# Substitutions in a minibinder against a bacterial TUDOR domain-containing protein

The target was a bacterial hypervirulence associated protein TUDOR domain-containing protein.

Target sequence: MGWSGLMKSPKRGDTVQWDTSQGTTTGKVERKLTTPAKIKGHAVAASKDNPEYLVLSDKTGAHAAHKAEALTKTRGK

Starting binder sequence: MRKDLKRLLRLLKKLKNGDKSAVKEVKRLRRKMKANRREVMRAMQRKAPNIDEDDVDYFLDDLENVSSNGKVSMTYVEILISFLKLVL

Computed backbone of the complex, before any changes:
């Protein structure tokens, strides 16, 4: 996993950042989504070839789904 | 095992509607399904042949996350309902 700023393979428990209309927020990756799902009323067309990641915002406590390219991992051990 | 999965879908719909009494039976079914993972996978594959062991693991983890600290997660309830409709 050679990356700075962008995640290539998010894992459950990773601390990540992503952009919202209200600025950059932080949270944790909870689950890889590989089948269609409904997240906070929004259809998420996830598949094994095009996965999305369920994240939980530290700021709001709300769930969201994002592709790996939209997530940035903070440096950790 | 498909009978159990259909019962689970009904229980998850009760949770979605605010009937928290369904949590106990959801946990019982999760324990049964965890102990019989291969049978669960075969039951799902009957409708959705591409289901693999990772999908079953995600399903069991989602079931564990349905309730925590006395609260039901509507996010995981909705994920599970969507998944069960796919495999049933």
């Amino acid at each position: 996993m050679g990356w700075s700023g962008l995640m290539k393979s998010p894992k459950r428990g990773d601390t990540v950042q992503w952009d919202t209309s209200q600025g950059t927020t932080t949270g944790k990756v909870e689950r890889k989504l590989t089948t269609p799902a409904k997240i906070k009323g929004h259809a998420v067309a996830a598949s094994k070839d095009n996965p999305e990641y369920l994240v939980l915002s530290d700021k709001t406590g709300a769930h969201a789904a994002h592709k790996a390219e939209a997530l940035t991992k903070t440096r950790g051990k | 095992m498909r009978k159990d999965l259909k019962r689970l879908l009904r229980l998850l719909k009760k949770l979605k509607n605010g009937d928290k009494s369904a949590v106990k039976e959801v946990k019982r079914l999760r324990r049964k399904m965890k102990a019989n993972r291969r049978e669960v996978m075969r039951a799902m594959q009957r409708k959705a042949p591409n289901i693999d062991e990772d999908d079953v693991d995600y399903f069991l983890d989602d079931l564990e996350n349905v309730s925590s600290n006395g609260k039901v997660s509507m996010t995981y309830v909705e994920i599970l309902i969507s998944f069960l409709k796919l495999v049933l």

Every structure and binding outcome below was computed, not measured.

## Val52, Glu62 and Phe76

The first variant put valine in place of the binder's Asp52, glutamate in place of Asp62 and phenylalanine in place of Tyr76. Versus the parent, meaning the best design so far, it was predicted to bind far more weakly and was discarded. No reliable binding position emerged. The aspartates had formed salt bridges with the target's Lys48 and Arg31, respectively, and Tyr76 had hydrogen-bonded to its Glu30. Valine has no charge, glutamate is longer and phenylalanine lacks a hydroxyl, so any of them could have been responsible.

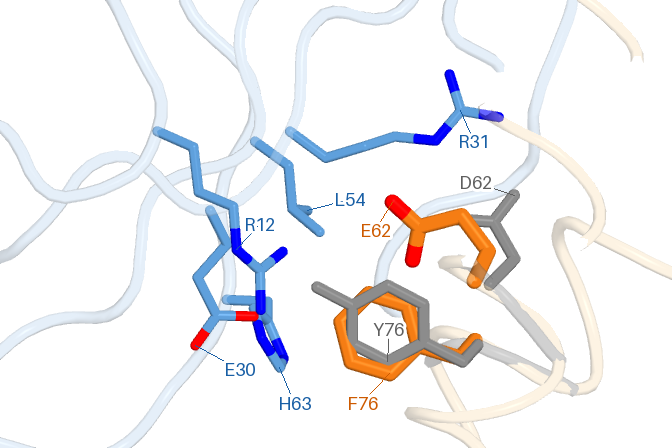
Phenylalanine in place of Tyr76 and glutamate in place of Asp62, laid onto the parent's pose near target Glu30 and Arg31, with old side chains gray, new ones orange and target residues blue. The close-ups each come from a single predicted structure, whose polar contacts are dashed; some don't hold up in repeat predictions, and the text doesn't count them.

## Glu55, Leu65 and Lys78

For predicted binding, glutamate in place of Asp55, leucine in place of Asn65 and lysine in place of Glu78 were severely detrimental. The model could not place this variant with confidence. Asp55, in the binder's fourth helix, had paired with the target's Lys48, while Asn65 and Glu78 had only grazed its Arg12 and Lys38. Lengthening the acid may have spoiled the salt bridge, or the new lysine may have been repelled by Lys38.

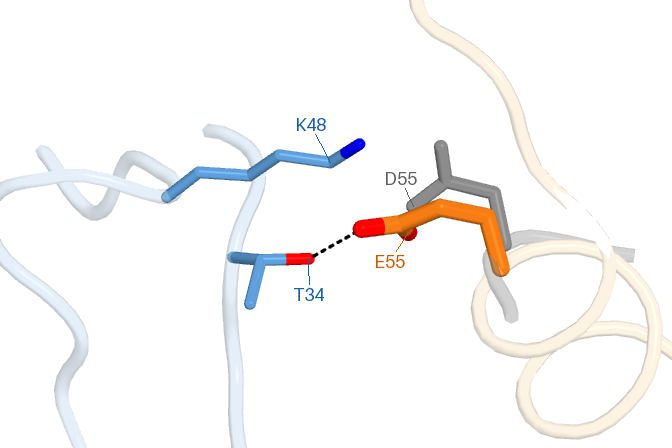
Glutamate in place of Asp55, with target Thr34 and Lys48.

## Gln55, Trp62 and Phe82

A variant with glutamine in place of Asp55, tryptophan in place of Asp62 and phenylalanine in place of Ser82 was set against the parent, and its predicted binding was far inferior. Its position on the target was uncertain. It removed the charges that had paired with target Lys48 and Arg31, and added a large ring where serine had skimmed target residues 36 to 38.

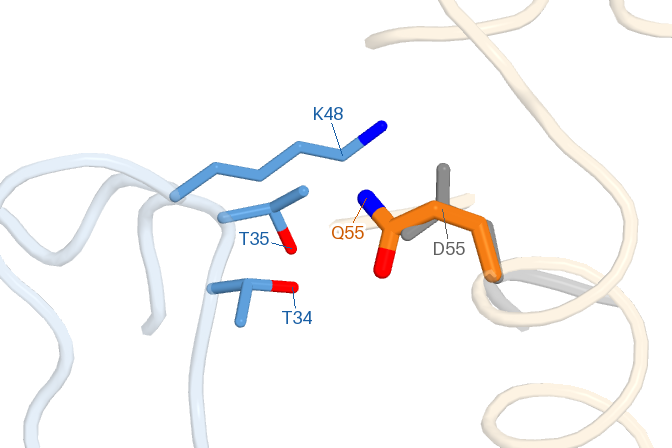
Glutamine in place of Asp55, laid onto the parent's pose near target Thr34, Thr35 and Lys48.

## Thr50, Gly62 and Asn86

With threonine in place of Asn50, glycine in place of Asp62 and asparagine in place of Leu86, the variant was predicted to be much the weaker binder. No dependable complex emerged. In the parent, loop residue Asn50 had made a backbone hydrogen bond to target Lys48, and Leu86 had rested against target Thr35. Glycine could not bridge to target Arg31 and may also have loosened the fourth helix.

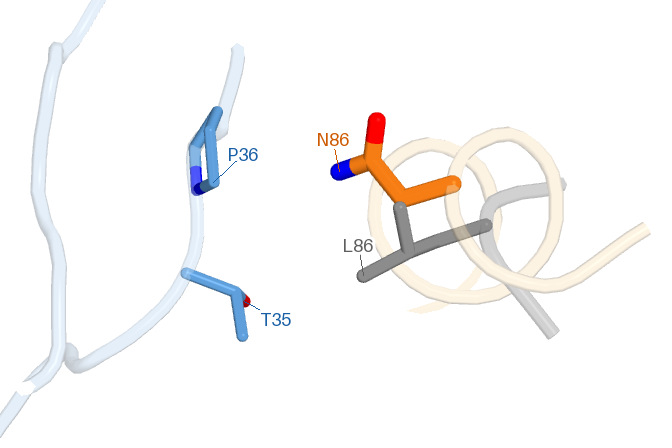
Asparagine in place of Leu86, with target Thr35 and Pro36.

## Met58 and Phe76

Methionine in place of Tyr58 and phenylalanine in place of Tyr76 were together detrimental to predicted binding. Met58 still lay against the target's Arg31 and also reached Lys32. Phe76, in the fifth helix, kept the contact with target Leu54 but lost the hydrogen bond to Glu30. New contacts from binder Asn65 to target Arg12 and from binder Ile79 to target Arg31 apparently did not compensate. The starting design remained the parent.

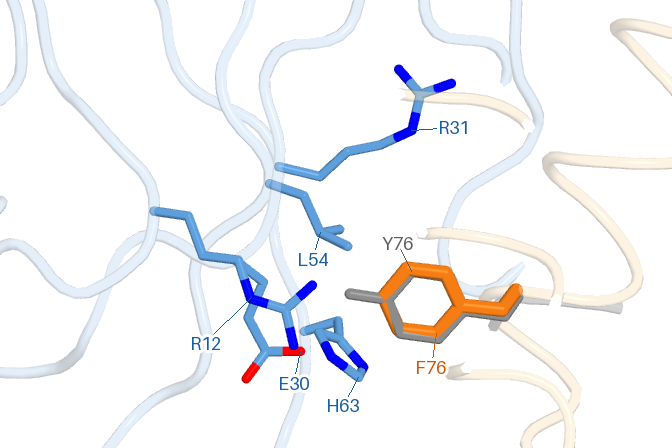
Phenylalanine in place of Tyr76, with target Glu30, Arg31 and Leu54.

## Met5 and Asp78

With methionine in place of Leu5 and aspartate in place of Glu78, modelled binding was superior, and this variant became the parent. Position 5 made no lasting target contact before or after. Glu78 had only brushed the target's Lys38, whereas Asp78 packed against its Ile39 and hydrogen-bonded to the backbone of Lys40. Binder Ser82 also settled against target Ala37 and bonded to the Lys38 backbone. The shorter acid probably let the fifth helix sit more snugly, although it was not tested alone.

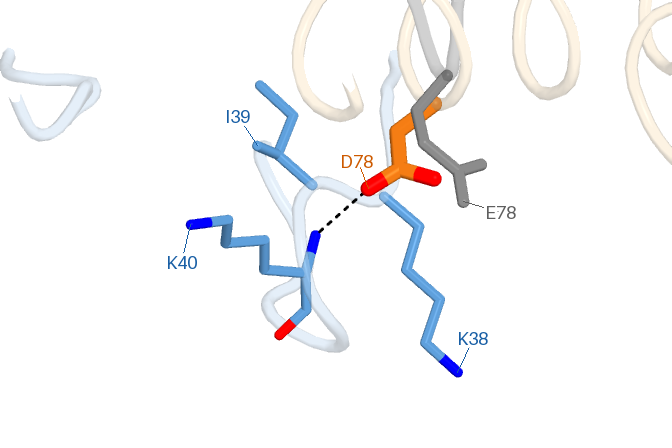
Aspartate in place of Glu78, with target Lys38, Ile39 and Lys40.

## Thr73, Trp78 and Val83

Versus this new parent, a variant with threonine in place of Ser73, tryptophan in place of Asp78 and valine in place of Phe83 was predicted to bind more weakly. Position 73 still only grazed the target's His63. Trp78 lay against target Ile39 and Lys40 without the backbone hydrogen bond, and the small Val83 hardly reached target Thr35, where phenylalanine had packed. These losses seemingly outweighed new contacts from binder Asp55 and Tyr58 to target Thr34 and Lys32.

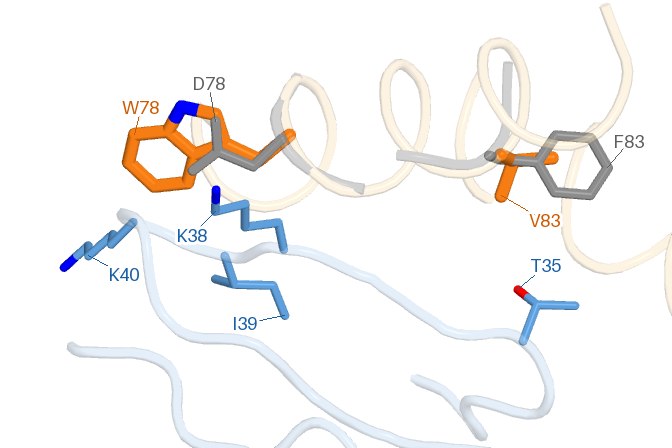
Tryptophan in place of Asp78 and valine in place of Phe83, with target Thr35, Ile39 and Lys40.

## Asn78 and Leu83

In the model, asparagine in place of Asp78 and leucine in place of Phe83 were detrimental to binding. Asn78 gave up both contacts with target Ile39 and Lys40, Leu83 scarcely met target Thr35, and binder Ser82 lost its hydrogen bond. Asparagine matches aspartate in size, which suggested that charge mattered beside this lysine-rich stretch, though the lost aromatic ring could also explain the decline.

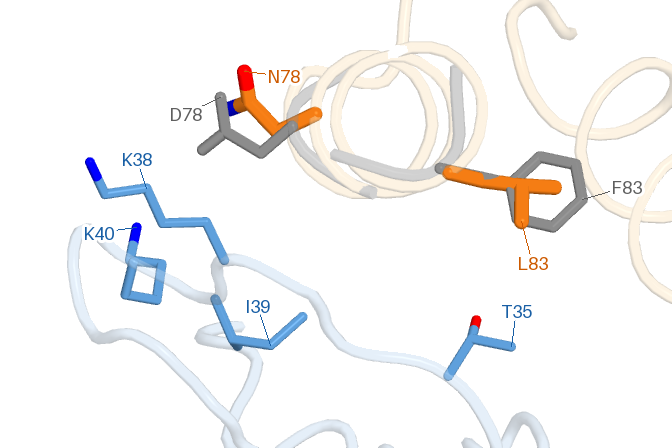
Asparagine in place of Asp78 and leucine in place of Phe83, with target Thr35, Lys38, Ile39 and Lys40.

## Arg24, Glu54 and Ile72

Arginine in place of Lys24, glutamate in place of the binder's Asp54 and isoleucine in place of Val72 gave superior predicted binding, and all three were carried forward. None of these positions held a steady target contact before or after, so the contacts did not explain the gain. Glutamate favors helices more than aspartate does and might have steadied the fourth helix.

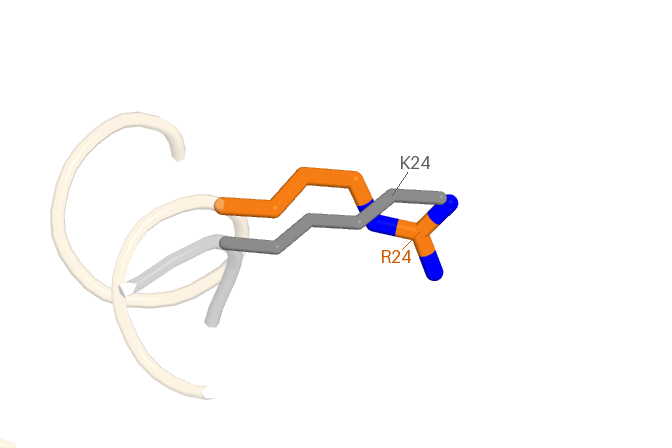
Arginine in place of Lys24, with no target residue close enough to draw.

## Phe50 and Asp82

The variant with phenylalanine in place of Asn50 and aspartate in place of Ser82 was expected to bind far more weakly than the parent. Phe50 lost the backbone hydrogen bond to target Lys48. Asp82 kept its bond to the target's Lys38 backbone but no longer packed against Ala37, and binder Asp78 lost both its contacts. Two acids one helical turn apart may have repelled each other.

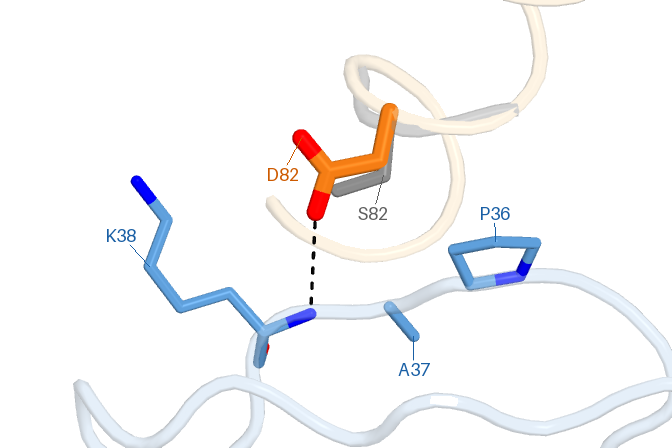
Aspartate in place of Ser82, with target Pro36, Ala37 and Lys38.

## Glu55, Thr58 and Thr79

Glutamate in place of Asp55, threonine in place of Tyr58 and threonine in place of Ile79 were strongly detrimental to computed binding. No credible arrangement on the target was found. Besides lengthening the partner of target Lys48, the substitutions put small polar side chains where Tyr58 had packed against target Arg31 and Ile79 against target Ile39.

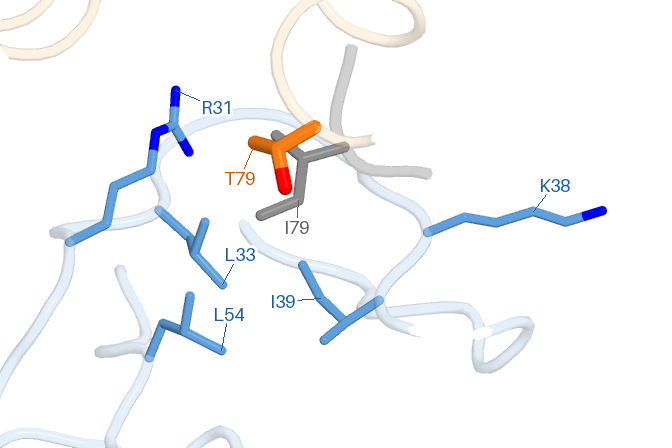
Threonine in place of Ile79, with target Leu33, Ile39 and Leu54.

## Tyr55, Ile61 and Gln62

With tyrosine in place of Asp55, isoleucine in place of Asp61 and glutamine in place of Asp62, predicted binding was far inferior. The binder's placement was again unresolved. Asp61 had only skirted the target's Arg12, but the other two had formed salt bridges with its Lys48 and Arg31. Removing three negative charges probably left the helix poorly matched to this basic surface.

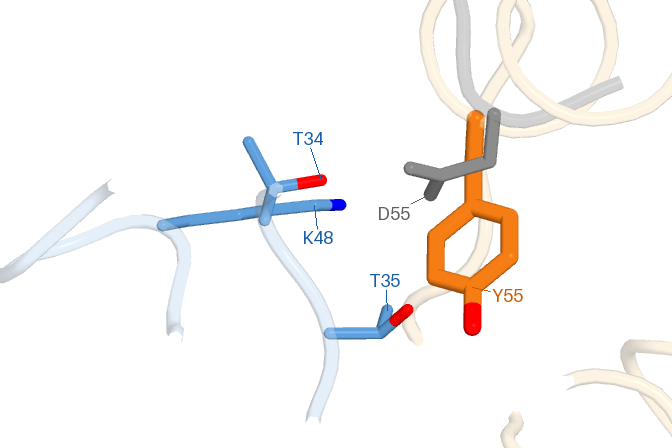
Tyrosine in place of Asp55, laid onto the parent's pose near target Thr34, Thr35 and Lys48.

## Trp65 and Met79

Versus the parent, the variant with tryptophan in place of Asn65 and methionine in place of Ile79 was predicted to be a much weaker binder. Trp65 gained packing against target Arg12, and Met79 reached target Arg31 and Leu54 as well as Ile39. However, binder Asp78 lost both its contacts and Ser82 left target Ala37. The longer side chains may have displaced the fifth helix, gaining contacts at the expense of more useful ones.

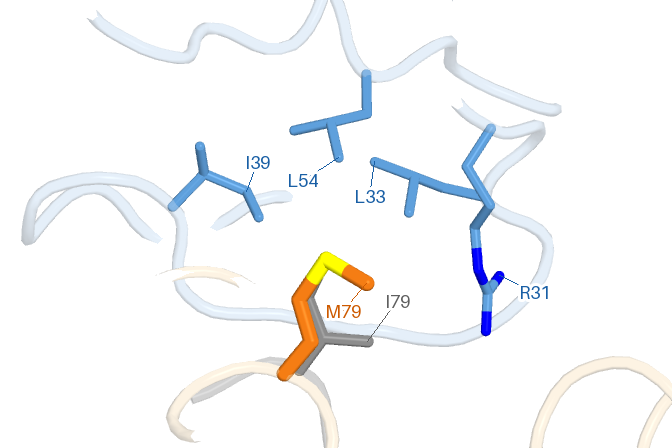
Methionine in place of Ile79, with target Arg31, Ile39 and Leu54.

## Ala8, Arg16 and Ala80

For predicted binding, alanine in place of Leu8, arginine in place of Lys16 and alanine in place of Leu80 were beneficial, and this variant became the parent. These positions, in the first and fifth helices, had no persistent target contact in either design. The interface offered no explanation, though altered packing within the binder was possible.

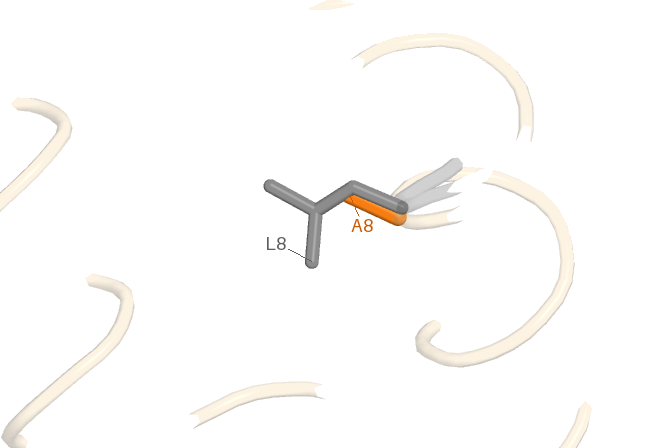
Alanine in place of Leu8, with no target residue close enough to draw.

## Tyr52, Gln65 and Asn76

Set against that parent, a variant with tyrosine in place of Asp52, glutamine in place of Asn65 and asparagine in place of Tyr76 showed far inferior modelled binding. Uncharged Tyr52 lost the salt bridge to target Lys48, while position 65 remained marginal to target Arg12. Asn76, presumably too short, kept neither the hydrogen bond to target Glu30 nor the packing against Leu54.

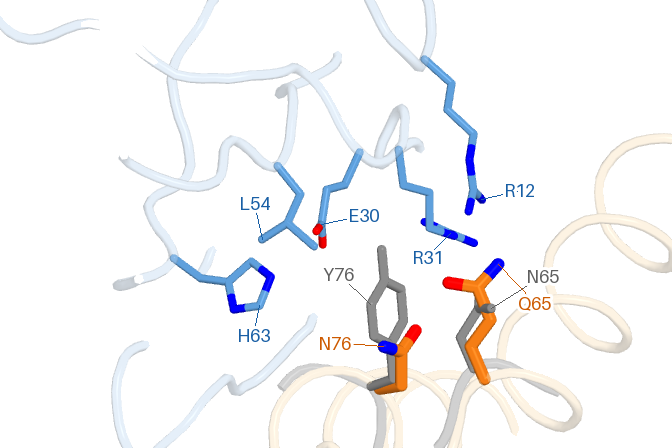
Asparagine in place of Tyr76 and glutamine in place of Asn65, with target Arg12, Glu30 and Leu54.

## Asp58 and Ser65

With aspartate in place of Tyr58 and serine in place of Asn65, the variant was predicted to be about as good a binder as the parent, which was retained. Asp58 still packed against target Arg31 and added a salt bridge to it. Ser65 lost a faint contact with target Arg12, and binder Asn50 lost its backbone hydrogen bond. Gains and losses may have cancelled.

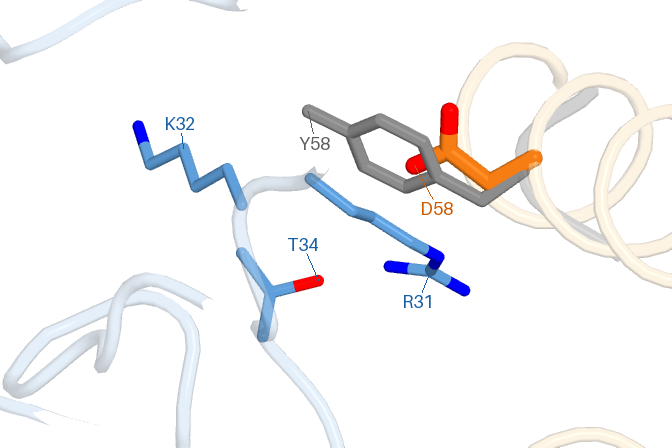
Aspartate in place of Tyr58, with target Arg31, Lys32 and Thr34.

## Asp51 and Leu75

Aspartate in place of Ile51 and leucine in place of Thr75 were highly detrimental to predicted binding. The model settled on no trustworthy complex. Thr75 had packed against the target's Leu54 and His63 and hydrogen-bonded to the histidine, a bond that a leucine side chain cannot make. Ile51 had no regular target contact, but a charge there might have disturbed the binder loop facing target Lys48.

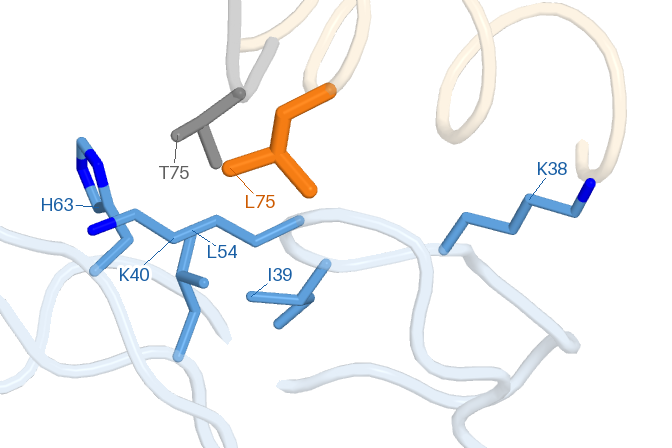
Leucine in place of Thr75, with target Ile39, Leu54 and His63.

## Leu50, Met58 and Leu76

With leucine in place of Asn50, methionine in place of Tyr58 and leucine in place of Tyr76, computed binding was far inferior. Met58 preserved the packing against target Arg31, and binder Ile79 reached target Leu33. Leu50, however, lost its hold on target Lys48, and Leu76 left both target Glu30 and Leu54, which were the likelier causes.

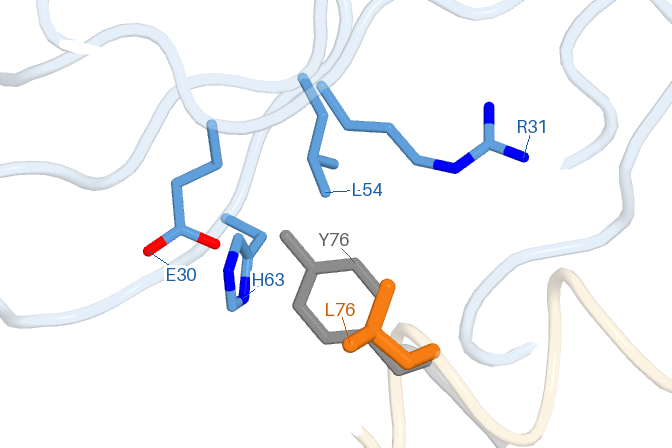
Leucine in place of Tyr76, with target Glu30, Arg31 and Leu54.

## The final design and the target's preferences

The best design carried Met5, Ala8, Arg16, Arg24, Glu54, Ile72, Asp78 and Ala80. It was predicted to bind far better than the start, with a confidently modelled interface. Of the new residues, only Asp78 held a steady target contact.

Final binder sequence: MRKDMKRALRLLKKLRNGDKSAVREVKRLRRKMKANRREVMRAMQRKAPNIDEEDVDYFLDDLENVSSNGKISMTYVDIAISFLKLVL

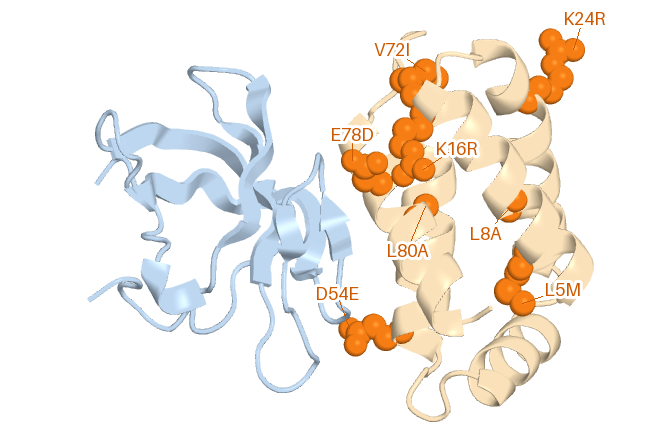
The final complex, with the target pale blue, the binder pale orange and side chains that differ from the start as orange spheres.

Because substitutions always came in groups, the preferences of single positions remained inferences. The predictions favored short acids facing the target's basic residues: binder Asp52 and Asp55 against Lys48, and Asp62 against Arg31. Asn50 added a backbone hydrogen bond to target Lys48, and Asp55 bonded to target Thr34. Binder position 58 accommodated either tyrosine or aspartate beside target Arg31.

Along the fifth helix, the predictions favored side chains that combined packing with hydrogen bonding: Thr75 at target Leu54 and His63, Tyr76 at Leu54 and Glu30, Asp78 at Ile39 and the Lys40 backbone, and a small Ser82 at Ala37 and the Lys38 backbone. Branched Ile79 against target Ile39 and aromatic Phe83 against target Thr35 completed the interface.

The predictions disfavored variants that neutralized or lengthened the interface aspartates, removed the hydroxyls at binder positions 75 and 76, shrank Phe83, or exchanged Ile79 or Ser82 for something bulkier or more polar.